A nanobody against an antibiotic biosynthesis monooxygenase

A phenylalanine on a helix marked this binding site, with a glutamate next to it and the edge of a beta strand nearby. The target was an antibiotic biosynthesis monooxygenase from Actinomycetota, possibly just one domain of it. All structures and binding outcomes here came from computation, and none was measured.

Target sequence: MSLVVVAHIRAKEGQEAALEEALSALVLASHDEEGCIAYALHRNVEDPRDFSTVEQWASPEAIGAHFETDHLQAVLARAEELLDGAPDIRTYAAIPVGGEKGAL

Starting nanobody: QVQLQESGGGLVQAGGSLRLSCAASGSKLSHLTMGWYRQAPGKQRELVAVIFYGLTEYADSVKGRFTISRDNAKNTVYLQMDSLRPEDTAVYYCNAEDLVRGNPQYWGQGTQVTVSS

In silico complex, binder last:
Amino acid sequence: MSLVVVAHIRAKEGQEAALEEALSALVLASHDEEGCIAYALHRNVEDPRDFSTVEQWASPEAIGAHFETDHLQAVLARAEELLDGAPDIRTYAAIPVGGEKGAL
Amino acid sequence: QVQLQESGGGLVQAGGSLRLSCAASGSKLSHLTMGWYRQAPGKQRELVAVIFYGLTEYADSVKGRFTISRDNAKNTVYLQMDSLRPEDTAVYYCNAEDLVRGNPQYWGQGTQVTVSS
Repeated sequence: MSLVVVAHIRAKEGQEAALEEALSALVLASHDEEGCIAYALHRNVEDPRDFSTVEQWASPEAIGAHFETDHLQAVLARAEELLDGAPDIRTYAAIPVGGEKGAL
Repeated sequence: QVQLQESGGGLVQAGGSLRLSCAASGSKLSHLTMGWYRQAPGKQRELVAVIFYGLTEYADSVKGRFTISRDNAKNTVYLQMDSLRPEDTAVYYCNAEDLVRGNPQYWGQGTQVTVSS
């Protein structure tokens, strides 16, 4: 059973475009990771400073490996420049309901 | 499972300094959000400082006096406490939130800081 990670990331005022660019590059690089099943970037429809990722990973070990990658570390090294506070990162296991439409 | 060991507490005169340490084991700091909380007698535990990579946040009461930092090689987080005041007297607790394992929180045993006037 795969794991789902939901992250909420808030840009510093004026850094919205830079953060989007950095997160977009992160998404593309993350797709190449062995344990990455899905990695998708979203922006709040009302607030351009609010982003989210919804990610699917094969195992907790894959998530741990993701935290060690150069591509994630490069974004985190710019956190003081780009982010308004720490991201909210949470990990979930699926509760399968409703067949295909309840699955990611 | 994450285990946390605090050290560095003690008795100090007002205006003095202390440095608290929190050594983590069972996970890497790169997987954790780390923080310091304190609890004074008769009060609820309150946030003092939190660190996630280069991002830090502080309670208003300690801004400019306390500094949280981390050393990934030693898997240790520090709280440098300067310009200490009697109202800083409390048990200080290290906290870790494990981002890889569904956000469980772990706490150290606490270390007493007593600031005399």

Numbering ran sequentially along each chain, without an antibody scheme. That phenylalanine was the target's F67, touched at first by the binder's H31 in CDR1 and L99 and V100 in CDR3. CDR2 lay against target L76, A79 and P87, while CDR3 also hydrogen-bonded to the strand at I89 and T91. Each candidate carried mutations in the binder and was compared with the template, the best design so far.

G102S, in CDR3, was predicted to weaken binding. The glycine had only grazed target T91, and serine added a hydrogen bond to its backbone. However, binder H31 lost its bond to the backbone of target G64, so the addition came with a cost elsewhere.

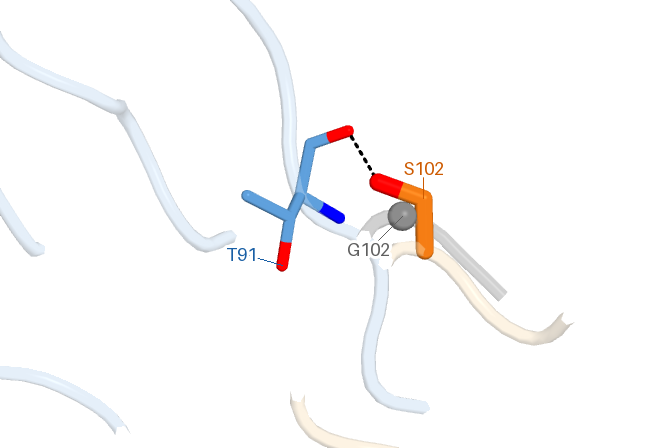
G102S beside target T91, with the old side chain gray, the new one orange and target residues blue. Dashes in these pictures mark polar contacts in a single prediction; the text counts only contacts that most of the models share.

G102N left computed binding about level. Asparagine bonded to the same backbone and leaned against T91. Binder H31 again lost its G64 bond, L99 lost its bond to T91, and L55 shifted from target A86 to G85. Gains and losses may have cancelled, and the template stayed.

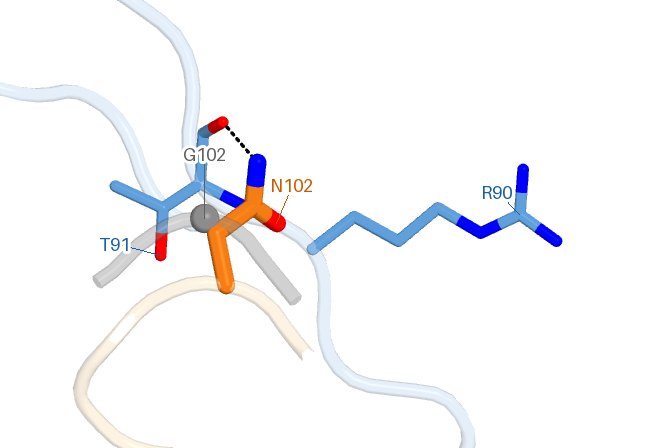
G102N with target R90 and T91.

K28R, L55W and G102N together came out far behind in the prediction. No reliable binding arrangement emerged. Binder L55 had nestled among target A79, E80, L83 and A86, where tryptophan may have been too bulky, though its effect was not isolated.

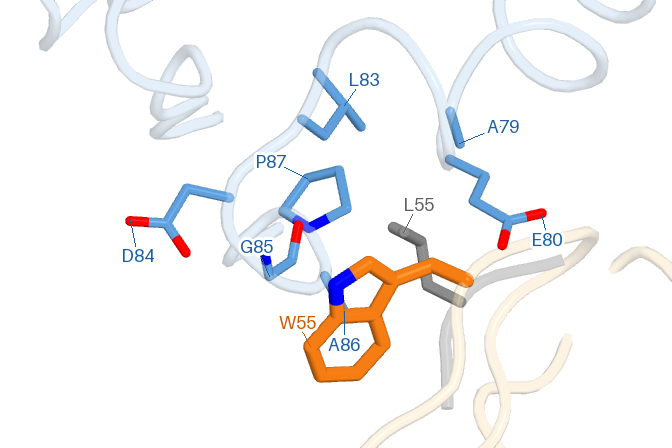
L55W near target A79, E80 and L83 through P87.

With V100T, computed binding hardly moved, and the template was kept. Threonine, shaped like valine but more polar, still touched target I63, G64 and F67. It let go of P60, and binder N103 lost its bond to T91, both apparently tolerable losses.

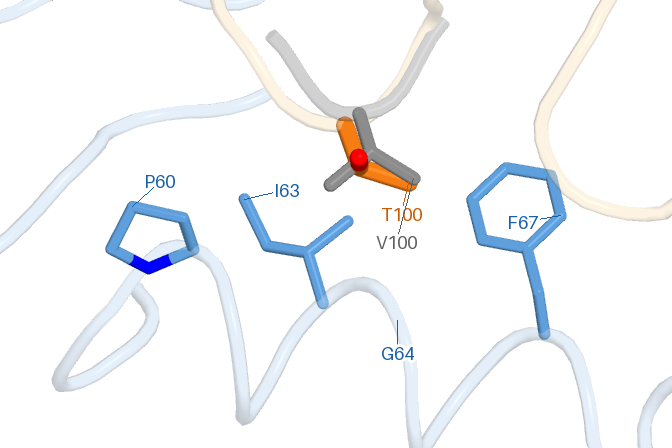
V100T among target P60, I63, G64 and F67.

Combining G54Y, L99S and N103P sent computed binding sharply down. The complex could not be modelled with confidence. Serine would offer target F67 less nonpolar surface than leucine had, and proline lacks the backbone NH often needed beside a strand, but neither could be singled out.

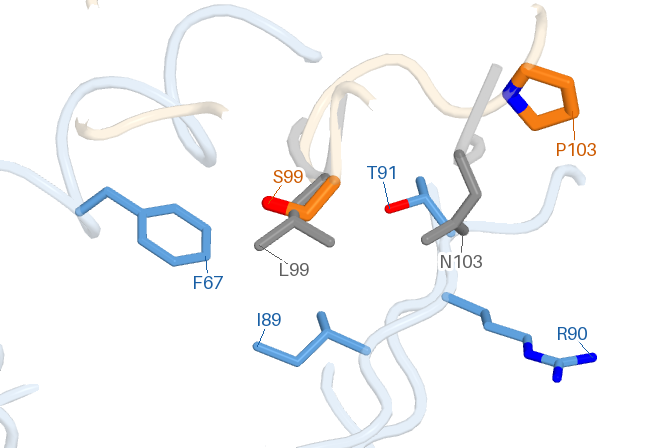
L99S and N103P with target F67, I89, R90 and T91.

Y53L, G54Y and N103Y were predicted to weaken binding greatly. The original Y53 had hydrogen-bonded to target Q73, and N103 to the backbone of I89 and T91. With the new placement uncertain, contacts could not reveal which mutation mattered.

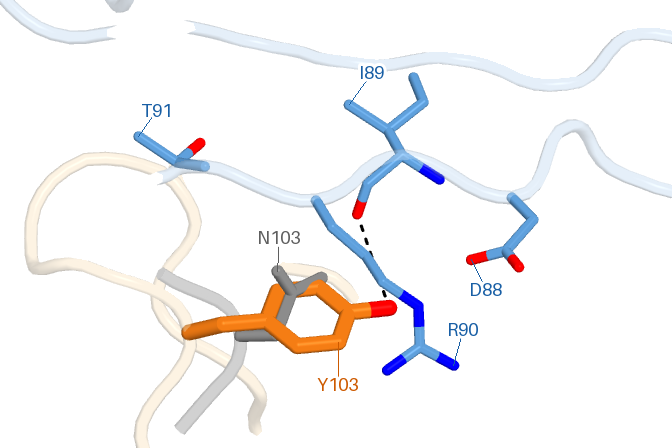
N103Y beside target D88 through T91.

L99K came out behind in the prediction. Lysine preserved the backbone bond to target T91 but lost leucine's contact with F67. That suggested the aromatic ring was better served by a branched, nonpolar neighbor than a flexible, charged one.

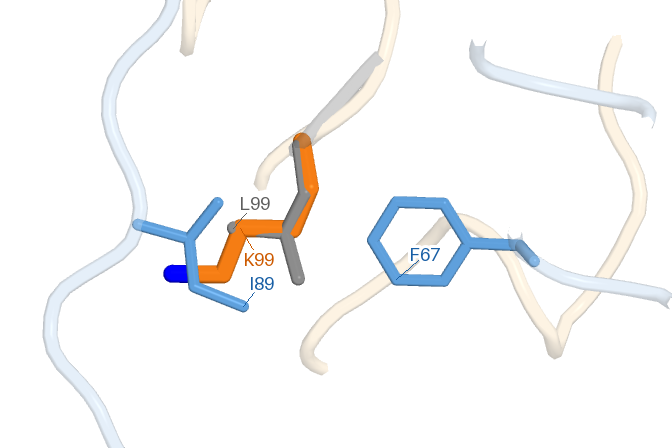
L99K near target F67 and I89.

For Y53S, G54V and V100P together, computed binding fell steeply. These altered the binder's contacts with target Q73 and L76 and changed backbone freedom in both CDR2 and CDR3. No dependable structure was available to explain the result.

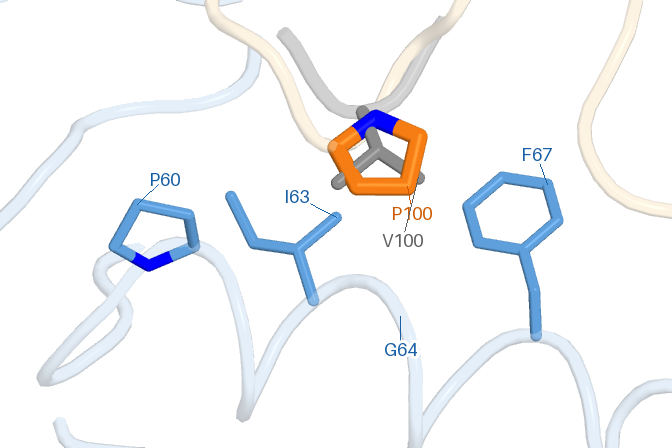
V100P with target P60, I63, G64 and F67.

G54V alone was predicted to strengthen binding. Glycine had scarcely reached target E80, whereas valine rested against it, although binder L55 lost touch with L83. The added surface, or a stiffer CDR2, may have helped. This candidate became the template.

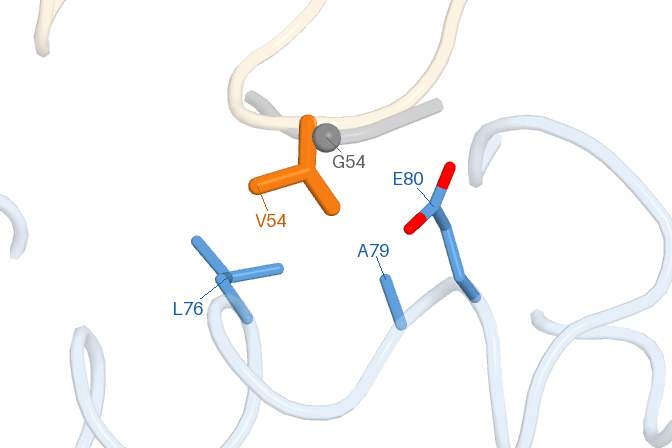
G54V near target L76, A79 and E80.

With L99I, V100P and R101Y added, computed binding went up. Isoleucine kept the contacts leucine made in this template, with target F67, I89 and the T91 backbone. Proline held P60, I63 and F67 but not G64. Tyrosine replaced arginine's salt bridge to E61 with a hydrogen bond and also lay against P60. Elsewhere, binder S30 lost its bond to E68, F52 left A86, and L55 left E80. A more rigid CDR3 with wider coverage of P60 might explain the gain, though no mutation could claim it alone. All three were carried forward.

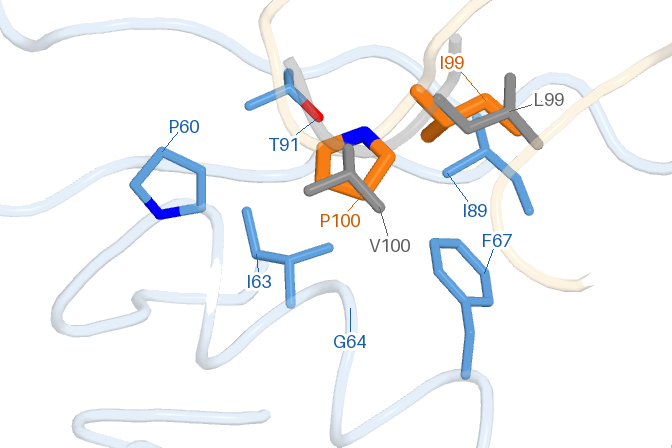
V100P and L99I with target P60, I63, G64, F67, I89 and T91.

F52M, V54F and G102S made computed binding drop a long way, leaving no trustworthy complex. Binder F52 had spanned target L76, P87 and I89, a nonpolar patch suited to its ring. Losing that ring, enlarging the now lightly contacting V54 or changing G102 could each have contributed.

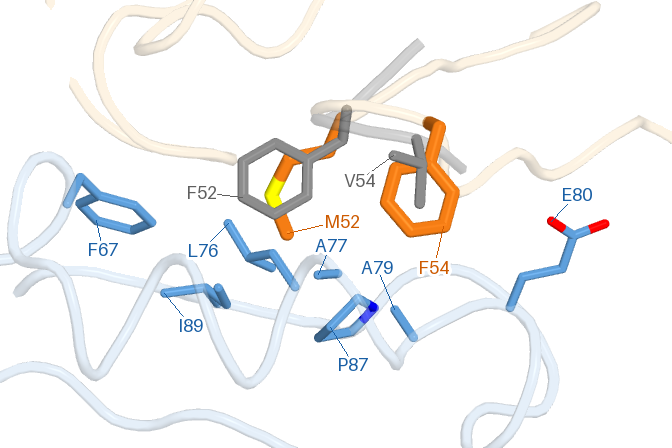
V54F and F52M near target F67, L76, E80, P87 and I89.

S30Q, T33V and Y53S came out ahead in the prediction. Glutamine reached target E68, which serine had only brushed, and position 33 made no lasting contact before or after. Y53, by then bonded to the F67 backbone and touching Q73 and L76, gave way to a serine that touched only L76. Binder F52 gained F67 and lost P87, so the smaller neighbor perhaps let the rings meet. The individual effects remained unresolved, and all three entered the template.

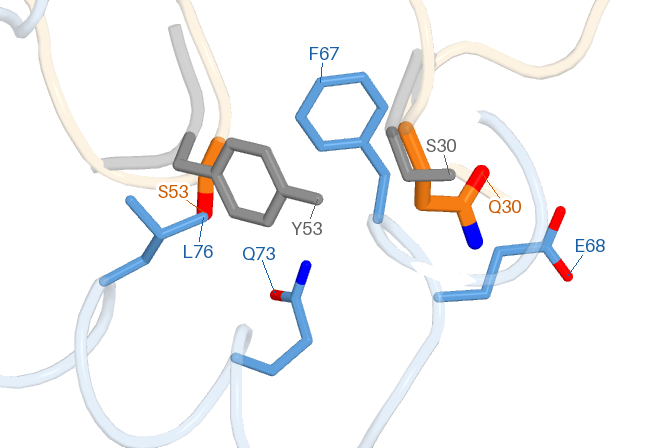
Y53S and S30Q with target F67, E68, Q73 and L76.

Computed binding went down with K28Y. In this template, lysine lay along target E68 and formed a salt bridge with it. Tyrosine made only glancing contact, and binder S53 slipped off L76. The lost charge pairing was a likely cause.

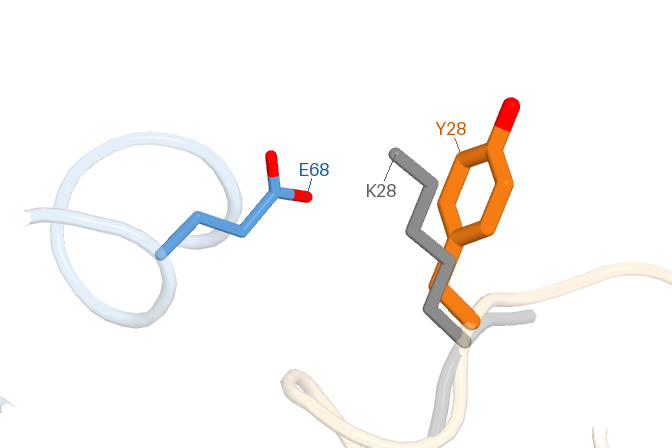
K28Y beside target E68.

I99L, P100V and N103G fell far behind in the prediction. The restored leucine and valine touched the same target residues as their predecessors. Glycine, however, lost asparagine's bonds to the I89 and T91 backbone and its contact with R90. Binder Y101 also lost its E61 bond, while H31 gained F67. The contacts pointed toward position 103, although the reversions could have contributed.

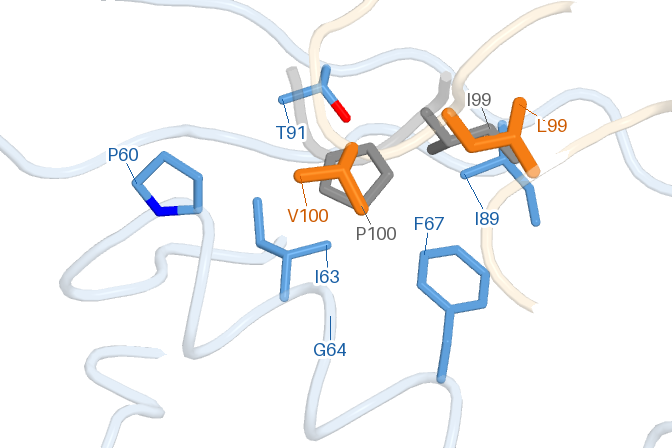
P100V and I99L with target P60, I63, G64, F67, I89 and T91.

L55E, E97M and N103D were predicted to weaken binding severely, and the binder's position became uncertain. Glutamate would bring charge to the nonpolar target residues A79, A86 and P87, and aspartate lacks asparagine's side-chain hydrogen-bond donor. Either was a possible cause, while binder E97 had only skimmed I89.

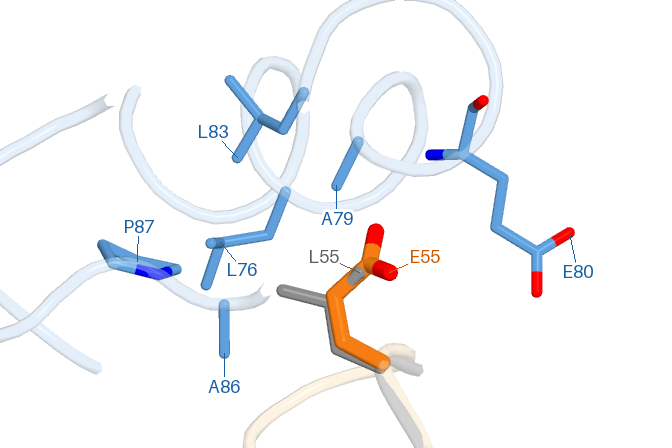
L55E, laid onto the template's pose, near target L76, A79, L83, A86 and P87.

L55N by itself brought computed binding far down. Leucine had covered target A79, A86 and P87, but asparagine retained only A86. As the two are similar in size, this patch appeared to need a hydrophobic side chain.

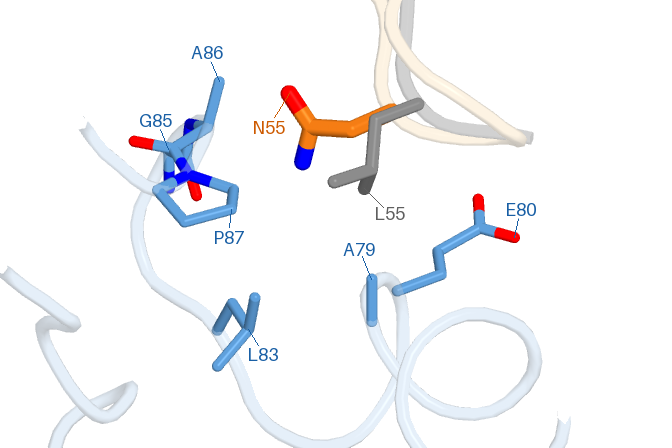
L55N among target A79, E80, L83, G85, A86 and P87.

F52N, L55I and E97D also finished far behind in the prediction, without a credible bound structure. Asparagine removed the ring that had touched target F67 and I89, a plausible cause. Whether isoleucine alone could serve at position 55 remained open.

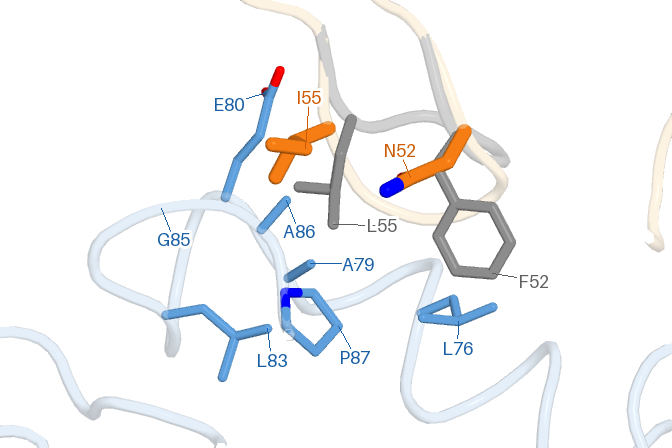
L55I and F52N, laid onto the template's pose, near target L76, A79, L83, A86 and P87.

N103W was predicted to weaken binding substantially. Tryptophan bonded to the target's I89 backbone and lay against that residue, but gave up T91 and R90. Binder F52 and I99 both lost I89, and P100 traded F67 for G64. The large ring seemed to displace its neighbors from their nonpolar partners.

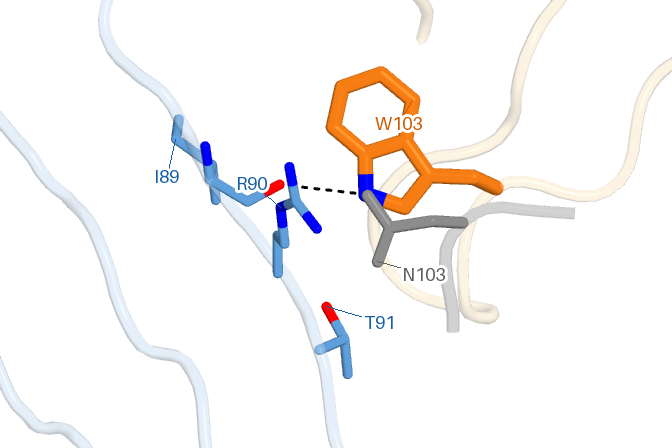
N103W beside target I89, R90 and T91.

The best design overall carried S30Q, T33V, Y53S, G54V, L99I, V100P and R101Y. It came out far ahead of the start in the prediction, with a confidently modelled interface.

Final nanobody: QVQLQESGGGLVQAGGSLRLSCAASGSKLQHLVMGWYRQAPGKQRELVAVIFSVLTEYADSVKGRFTISRDNAKNTVYLQMDSLRPEDTAVYYCNAEDIPYGNPQYWGQGTQVTVSS

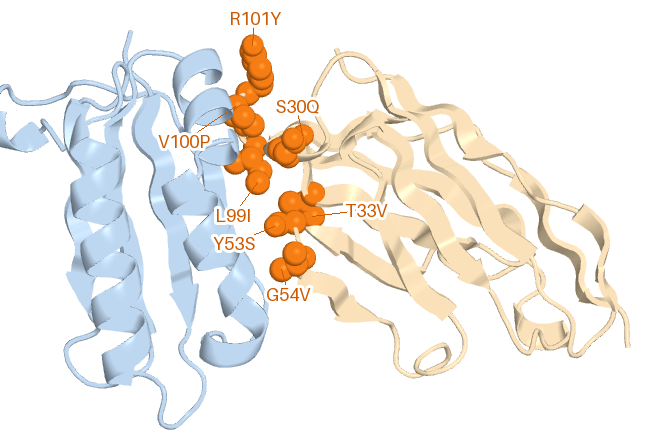
The final complex, target pale blue and binder pale orange, with side chains that differ from the start as orange spheres.

The predictions favored nonpolar cover for target F67 and I89, supplied by binder F52 and I99, with a compact residue such as P100 against F67, P60 and I63. They favored leucine at binder 55 over target A79, A86 and P87, and valine over glycine at 54. Along the target strand, they favored asparagine at binder 103 and a backbone bond from 99 to T91. The target's acidic residues took polar partners, with binder K28, Q30 and H31 around E68 and Y101 at E61, though Q30 and Y101 were never tested alone.

The changes to avoid, by these predictions, were a polar residue at binder 55, lysine at 99, tryptophan at 103 and loss of the positive charge at 28. An extra hydrogen bond from position 102 brought no computed benefit.